User: The target is a tropinone reductase-like protein from the BOP clade of grasses.

Target sequence: MAVAGCGSREERWSLAGATALVTGGSKGIGHAIVEELAGFGARVHTCSRNAAELEECRRLWEEKNLRVTVSVCDVLVRAQREKLMETVRQTFDGKLDILVDSEYMKQENSKTLLGRSGKPVEIASAVSFLCMPAASYITGQVICIDGGRTISS

Starting minibinder: QSDLLLVAYRKGDDKPIVIRLPEDDDDEESEAKLKEFLEKVQEKLREHEDNRLKAYLAIFDLIEEYVKQ

Predicted starting complex, target first:
């Protein structure tokens, strides 16, 4: 009788059952991260300050059968982030496994820097892997994603 | 000058994972600011180890401090 060993491997390389909050998901790297996490089975809540971009993204994600919910929110405004976190608490029944900040810790023109060293989906691939059980022993690290340009350090 | 994508506080972890985009040849001030931020994040994760949502709200407080100073 062949053993179906793929179940454990499939679980380690999946985000099924995970819940995530991604800031800045309406464009750029944040948008790619939302799609990648949801594509691996996570339920994702995302926010941005641009209501029109978010609604367009929500419609497109729905068409792709991705489980994504949205809020218009400026996380730098306390009342707004408190409301966001209450929405997330209700949406995920108090379970929030993953937080990704793709908007507020970035410097200006990070989109331009990605054009020089990588595509948004390539960054999103790394983020999704690092959120998976397969990467559970990797923590507390600053990981440089630059196509190997800093390897000599 | 460094671009950062702060990533992933996973269930069961008390430390962040940071994805760093290139490149900052000589910005020691930016490196020190990041180090201080990450130490504070780790402290908040430890303080709120039994309430992940409260931990993440505290991390947003730290993000506000980071980007405004």
């Amino acid at each position: 009788m062949a053993v179906a060993g793929c179940g454990s491997r499939e679980e380690r390389w999946s985000l099924a059952g995970a819940t995530a909050l991604v800031t800045g998901g309406s464009k750029g790297i944040g948008h790619a991260i939302v799609e990648e996490l949801a594509g691996f089975g996570a339920r994702v809540h995302t926010c941005s300050r641009n209501a029109a971009e978010l609604e367009e993204c929500r419609r497109l994600w729905e068409e792709k059968n991705l489980r994504v919910t949205v809020s218009v929110c400026d996380v730098l405004v306390r009342a707004q982030r408190e409301k966001l976190m209450e929405t997330v608490r209700q949406t995920f029944d108090g379970k929030l496994d993953i937080l990704v900040d793709s908007e507020y810790m970035k410097q200006e023109n990070s989109k331009t820097l990605l054009g020089r060293s990588g595509k948004p989906v390539e960054i999103a691939s790394a983020v999704s892997f690092l959120c998976m059980p397969a990467a559970s022993y990797i923590t507390g690290q600053v990981i440089c994603i630059d196509g190997g340009r800093t390897i000599s350090s | 000058q460094s671009d950062l994508l702060l990533v992933a506080y996973r269930k069961g972890d008390d430390k962040p994972i940071v994805i760093r985009l290139p490149e900052d040849d000589d910005d020691e001030e930016s490196e020190a600011k990041l180090k201080e931020f990450l130490e504070k994040v780790q402290e908040k994760l430890r303080e709120h180890e039994d309430n992940r949502l409260k931990a993440y709200l505290a991390i947003f407080d730290l993000i506000e401090e980071y980007v405004k100073q």

All structures and binding outcomes here are computed rather than measured. Does Y9F/E29D make the binder stick better to the target?

Reply: No, predicted binding is worse. In the binder's first strand, F9 gains packing and a backbone hydrogen bond with target L99, but binder Y56 loses its hold on target D97 and I98, which may outweigh that. Helix position 29 makes no steady contact either way.

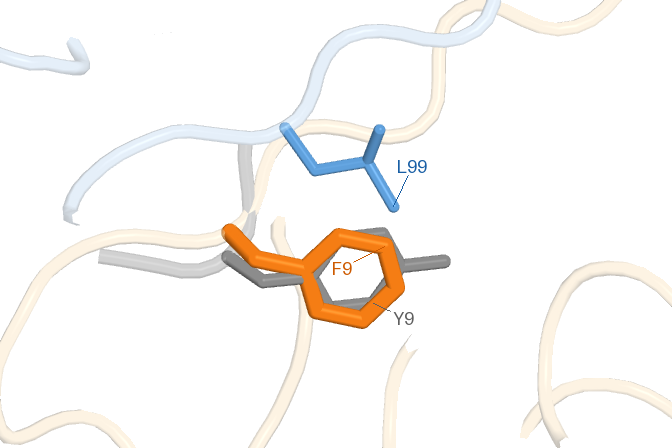
Y9F beside target L99, with the old side chain gray, the new one orange and target residues blue. Throughout, dashed lines are the polar contacts of just the one model drawn; some don't hold up in repeat predictions, and the text doesn't count them.

User: True or false: Q1S/F60Y would boost affinity.

Reply: False; predicted affinity goes down. F60, in the binder's second helix, fills a largely hydrophobic pocket formed by target L21, T23, V75, R81, M85 and L99. Tyrosine hydrogen-bonds to target T23 and D101 but leaves L21 and V75, and the pose shifts, suggesting a poor fit for the hydroxyl. The N-terminal S1 also loses a hydrogen bond to target Q107.

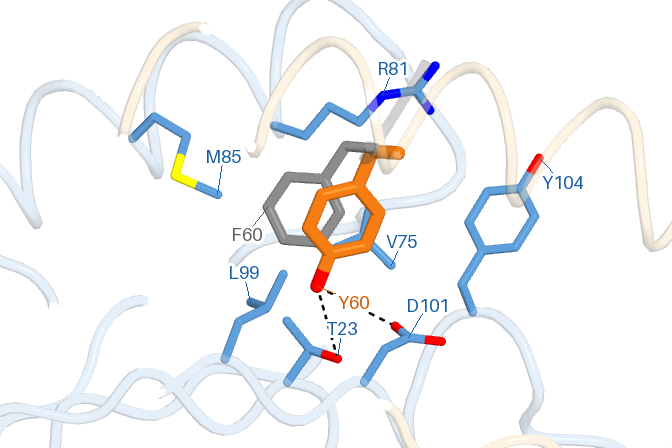
F60Y among target T23, V75, R81, M85, L99, D101 and Y104.

User: After L53Q/F60M, does the binder attach better?

Reply: No, it is predicted to attach less well. Both mutations thin the second helix's packing. Polar Q53 keeps only target R89, losing M85, G94 and L96, while flexible M60 no longer reaches target L21, T23 or L99.

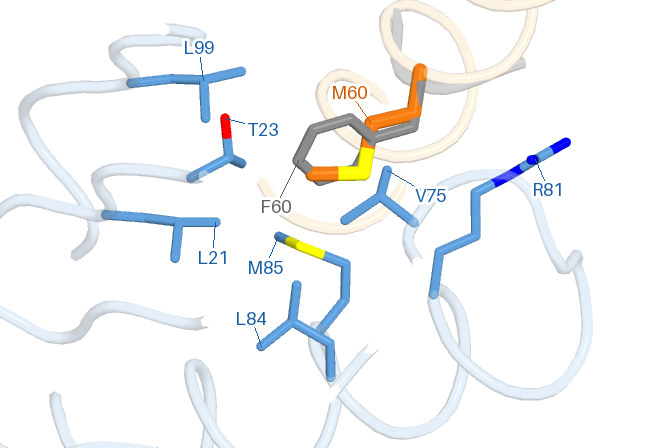
F60M with target L21, T23, V75, R81, M85 and L99.

User: Does the R10M/E64K variant bind more tightly than the starting design?

Reply: No, far less tightly in the prediction, with a different pose. Binder E64, on the second helix, forms a salt bridge with target R81. Lysine reverses the charge and pairs with target D101 instead, plausibly unsettling the helix. First-strand position 10 goes from slight contact to none that is steady.

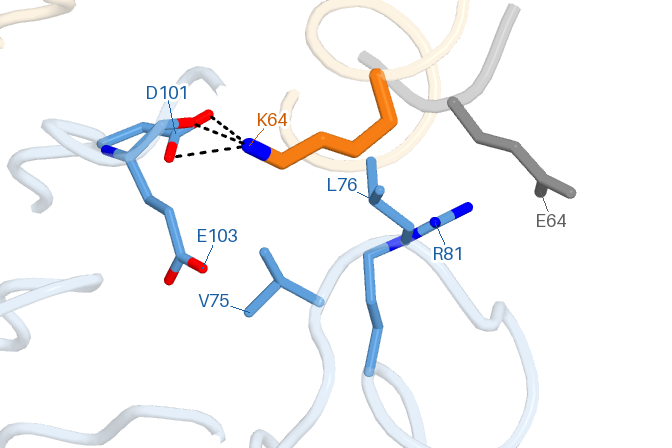
E64K near target V75, L76, R81 and D101.

User: Does R10E/L53A improve binding?

Reply: No, modelled binding is far worse, and the pose again differs. Binder A53 retains only target M85, so alanine may be too small to anchor the helix. E10 makes no steady contact, though its reversed charge could contribute.

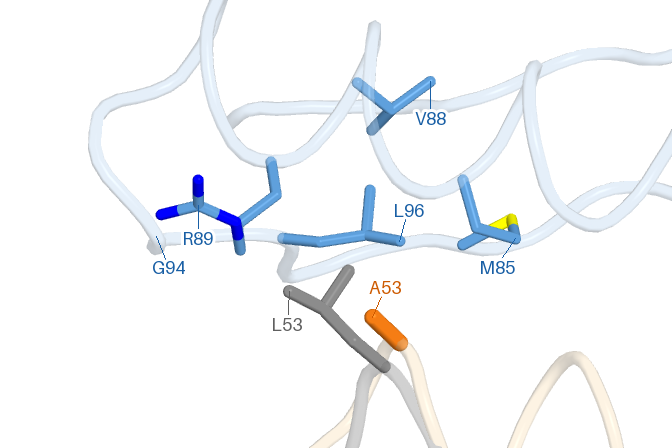
L53A facing target M85, R89, G94 and L96.

User: True or false: A8I/L53V would raise affinity.

Reply: True, predicted affinity goes up, making this the best design so far. In the first strand, A8 offers only a backbone hydrogen bond to target L99, whereas I8 packs against the hydrophobic target residues V100, V127 and L130. V53 preserves contact with target M85, R89 and L96. The new packing is a likely cause, though neither mutation is tested alone.

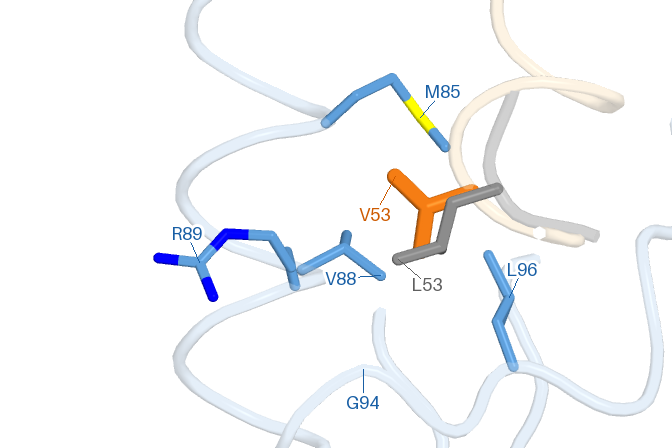
L53V facing target M85, R89, G94 and L96.

User: With those carried forward, does S2D/R10Y help the binder attach?

Reply: No, it is expected to attach less well. Binder R10 now hydrogen-bonds to the target backbone at L130, A135 and I138, a job suited to arginine's several donors. Y10 replaces these with a backbone bond to target D97. In the N-terminal loop, D2 loses serine's hydrogen bond to target N109.

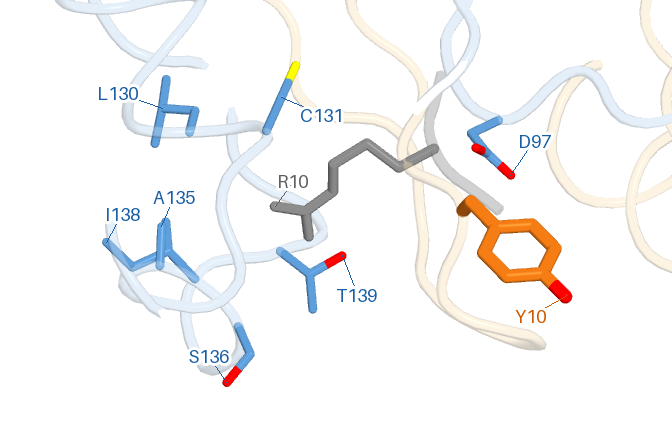
R10Y with target D97, L130, A135 and I138.

User: Does V7I/R20Y bind more tightly than the best design so far?

Reply: No, the prediction is far weaker binding. Both strand positions keep their backbone bonds, I7 to target D101 and Y20 to target I143 and I145, so their own contacts do not explain it. Elsewhere, binder Y56 and F60 lose some contacts.

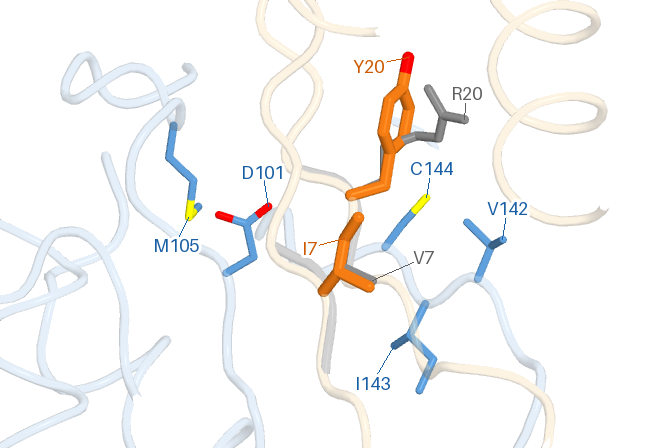
V7I and R20Y near target D101, M105, V142, I143 and C144.

User: Does Q1S/F60M make it stick better?

Reply: No, computed binding is far worse. Binder Q1 only grazes the target here, so attention falls on M60, which keeps just target R81 and M85. Methionine again seems unable to fill the pocket as a phenyl ring does.

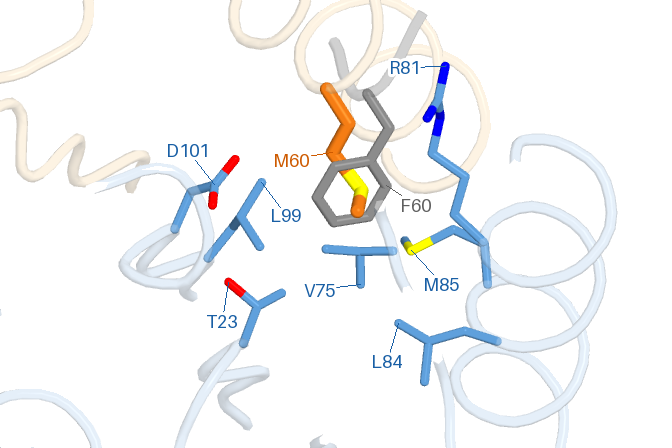
F60M among target T23, V75, R81, M85 and L99.

User: True or false: F37Y/Y56F would boost affinity.

Reply: False; predicted affinity stays about level, and the variant is not kept. In the first helix, Y37 contacts target M105 as phenylalanine does. In the second, F56 loses the hydrogen bond to target D97 but still packs against L96, I98 and L99, suggesting the ring matters more than its hydroxyl.

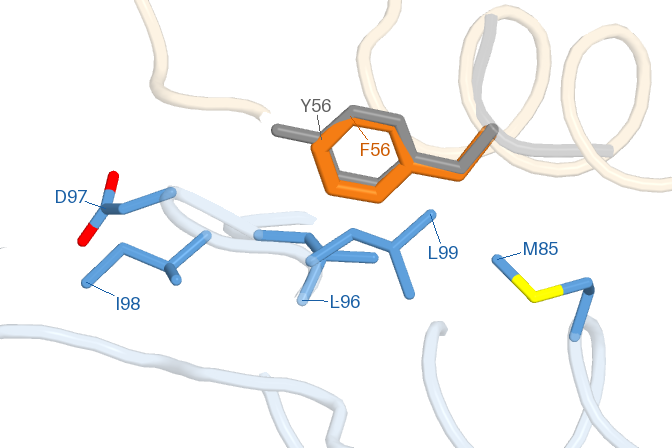
Y56F beside target L96, D97, I98 and L99.

User: Does the binder attach better after E23G/N51D?

Reply: Yes, it is predicted to attach better, and this becomes the best design so far. Just before the second helix, N51 has no steady contact, while negatively charged D51 forms a salt bridge with target R89. Loop position 23 only brushes the target either way. The bridge is a plausible cause, but glycine's share is not isolated.

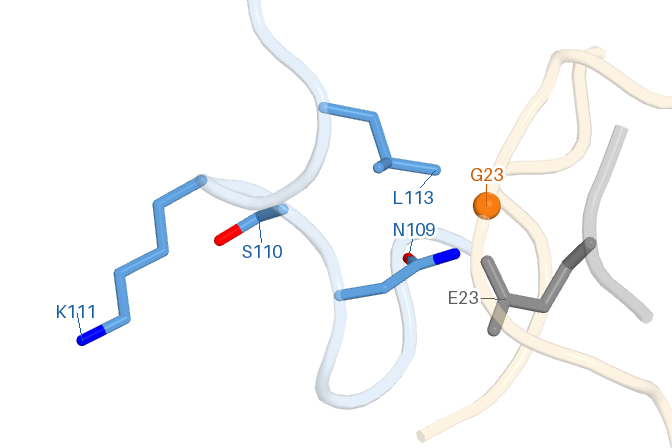
E23G near target S110, K111 and L113.

User: On that background, does L4N/Y9V bind more tightly?

Reply: No, less tightly in the model. Binder loop residue N4 keeps target K106, adds a hydrogen bond to its backbone and reaches M105, while V9 retains tyrosine's contacts with target L99. These do not explain the drop, although binder L5, L6 and V18 each lose a packing partner.

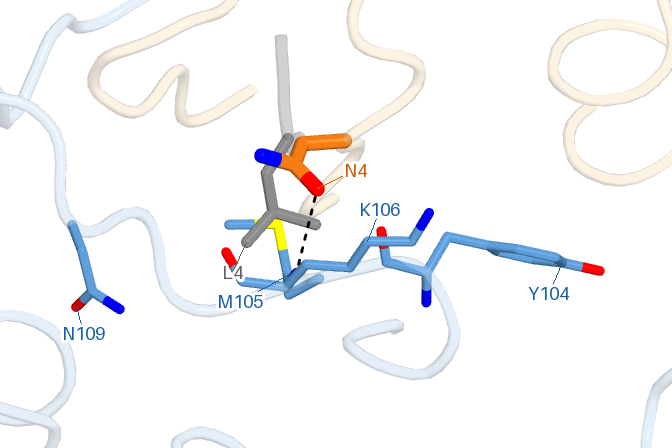
L4N with target Y104, M105, K106 and N109.

User: Does Y9V/K15L improve binding?

Reply: No, predicted binding is worse. V9 still contacts target L99, and L15, in the loop between the binder's strands, keeps lysine's contacts with target T139 and G140. The cause is unclear, though both variants carrying Y9V fall behind.

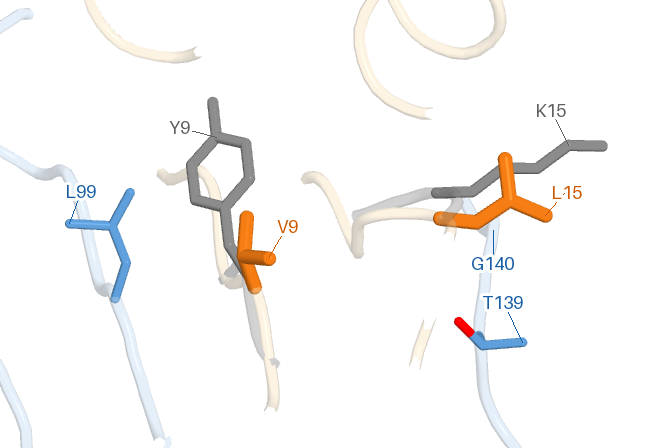
Y9V and K15L with target L99, T139 and G140.

User: True or false: L6F/I17G would raise affinity.

Reply: False; expected affinity falls. In the first strand, F6 adds target I33 and I123 to leucine's contacts. In the second, glycine gives up I17's packing against target L130, I138, T139 and I143, and neighboring P16 loses a backbone bond. Stripping that side chain probably costs more than the ring adds.

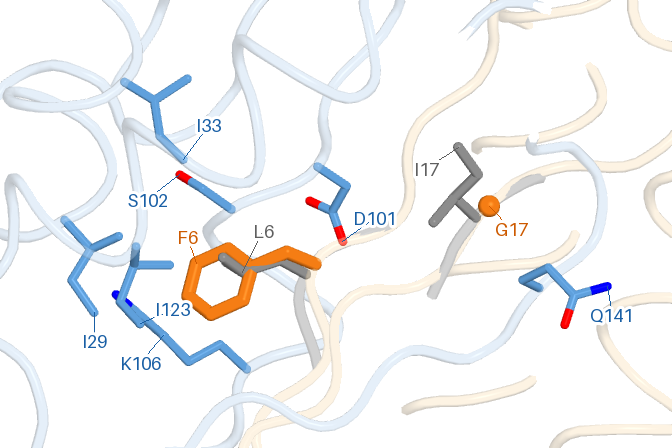
L6F and I17G with target I29, I33, S102, I123 and Q141.

User: After D3T/L5F, does it attach better?

Reply: No, about as before in the prediction, so neither is kept. Binder loop position 3 stays at the fringe of the interface, and first-strand F5 rests on target M105 just as leucine does, with no new partner for its ring.

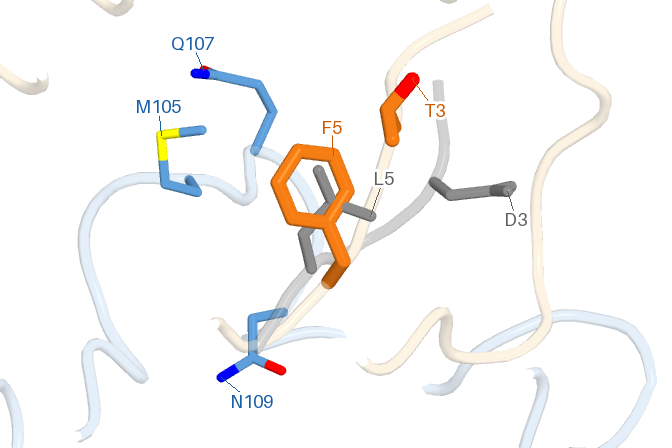
D3T and L5F near target M105, Q107 and N109.

User: Does I17V/Y56R bind more tightly than the best design so far?

Reply: No, it is predicted to bind far less tightly. The shorter V17 loses target I138 and I143. R56 loses target L96, I98 and the bond to D97, contacting M85 and L99 instead. A charge probably suits this hydrophobic patch poorly, though both mutations remove packing.

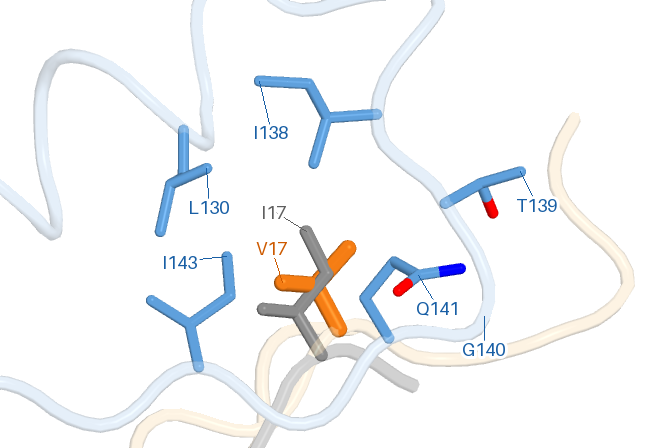
I17V with target L130, I138, T139 and I143.

User: Does L4Y/Y66G make the binder stick better?

Reply: No, modelled binding worsens. Y4 trades target K106 for Q107. Late in the second helix, G66 loses tyrosine's packing against target M105, which binder F37 also releases. Glycine may additionally weaken the helix.

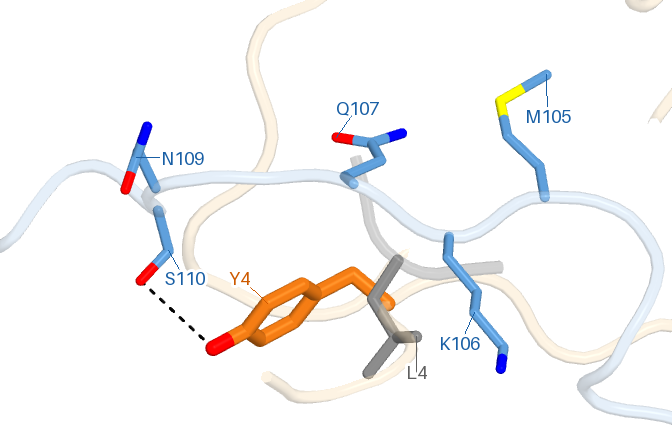
L4Y near target M105, K106 and Q107.

User: True or false: K54M/E64K would boost affinity.

Reply: False; predicted affinity drops sharply. On the second helix, K54 scarcely meets the target and M54 has no steady contact. K64 loses the salt bridge to target R81. Both variants with E64K fare far worse, suggesting that this arginine needs an acidic partner.

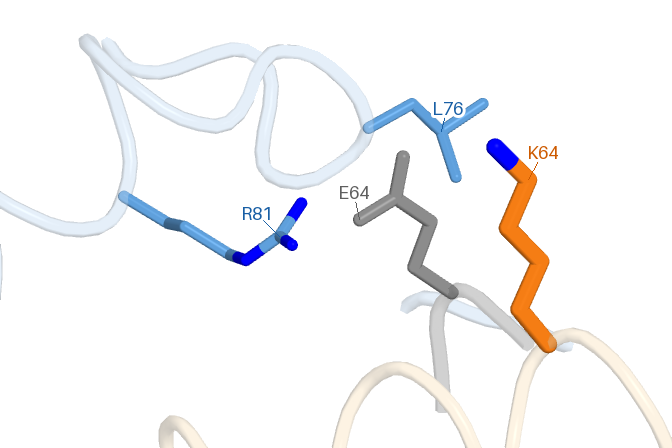
E64K near target L76 and R81.

User: Does the binder attach better with I8L/R52L?

Reply: No, it is computed to attach less well. L8 keeps target L130 and gains C131 but loses V100 and V127, so isoleucine's branching may fit better. On the second helix, L52 adds packing against target L96 and D97, while binder Y56 loses its bond to D97.

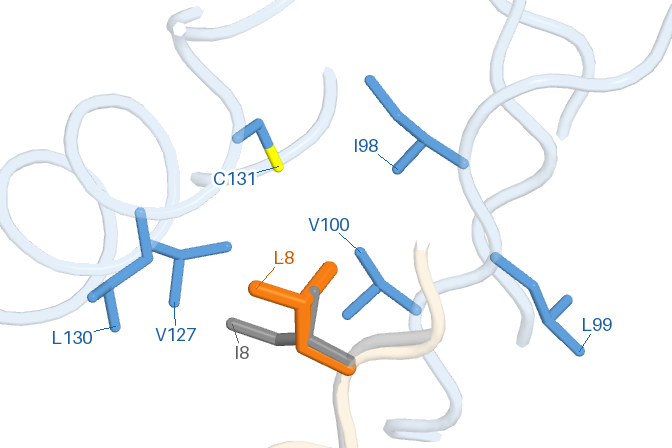
I8L among target V100, V127, L130 and C131.

User: Which design is best overall?

Reply: The one carrying A8I/E23G/N51D/L53V, which is predicted to bind far better than the start, with a confidently modelled interface.

Its sequence: QSDLLLVIYRKGDDKPIVIRLPGDDDDEESEAKLKEFLEKVQEKLREHEDDRVKAYLAIFDLIEEYVKQ

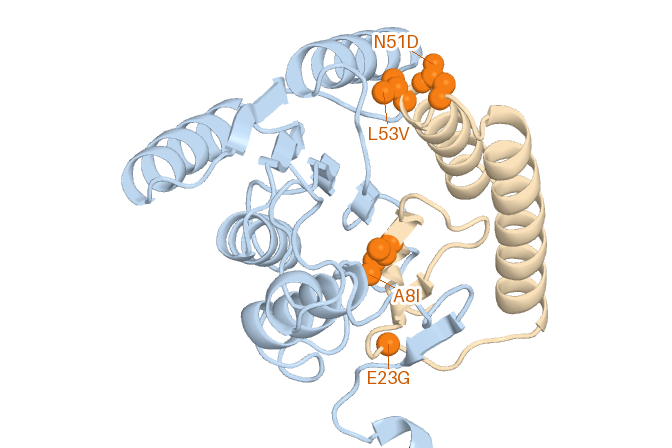
The final complex, with the target pale blue, the binder pale orange and side chains that differ from the start as orange spheres.

User: What does this target want from a binder?

Reply: The predictions favor two strands that pair with the target's backbone, binder V7 and Y9 with target D101 and L99, and binder V18 and R20 with target Q141, I143 and I145. They favor isoleucine at binder positions 8 and 17 for the hydrophobic surface around target L130, and arginine at 10 to bond with the nearby backbone.

Along the second helix, they favor valine at 53, an aromatic ring at 56, phenylalanine at 60 and Y66 against target M105. Acidic D51, D61 and E64 complement the target's arginines R89, R78 and R81.

Since mutations come in pairs, individual effects are inferred. The predictions argue against a positive charge at binder 56 or 64, methionine or tyrosine at 60, alanine or glutamine at 53, and smaller side chains at 17 or 66. Variants carrying Y9V or V7I/R20Y also lose predicted affinity, so intact backbone pairing alone is not enough.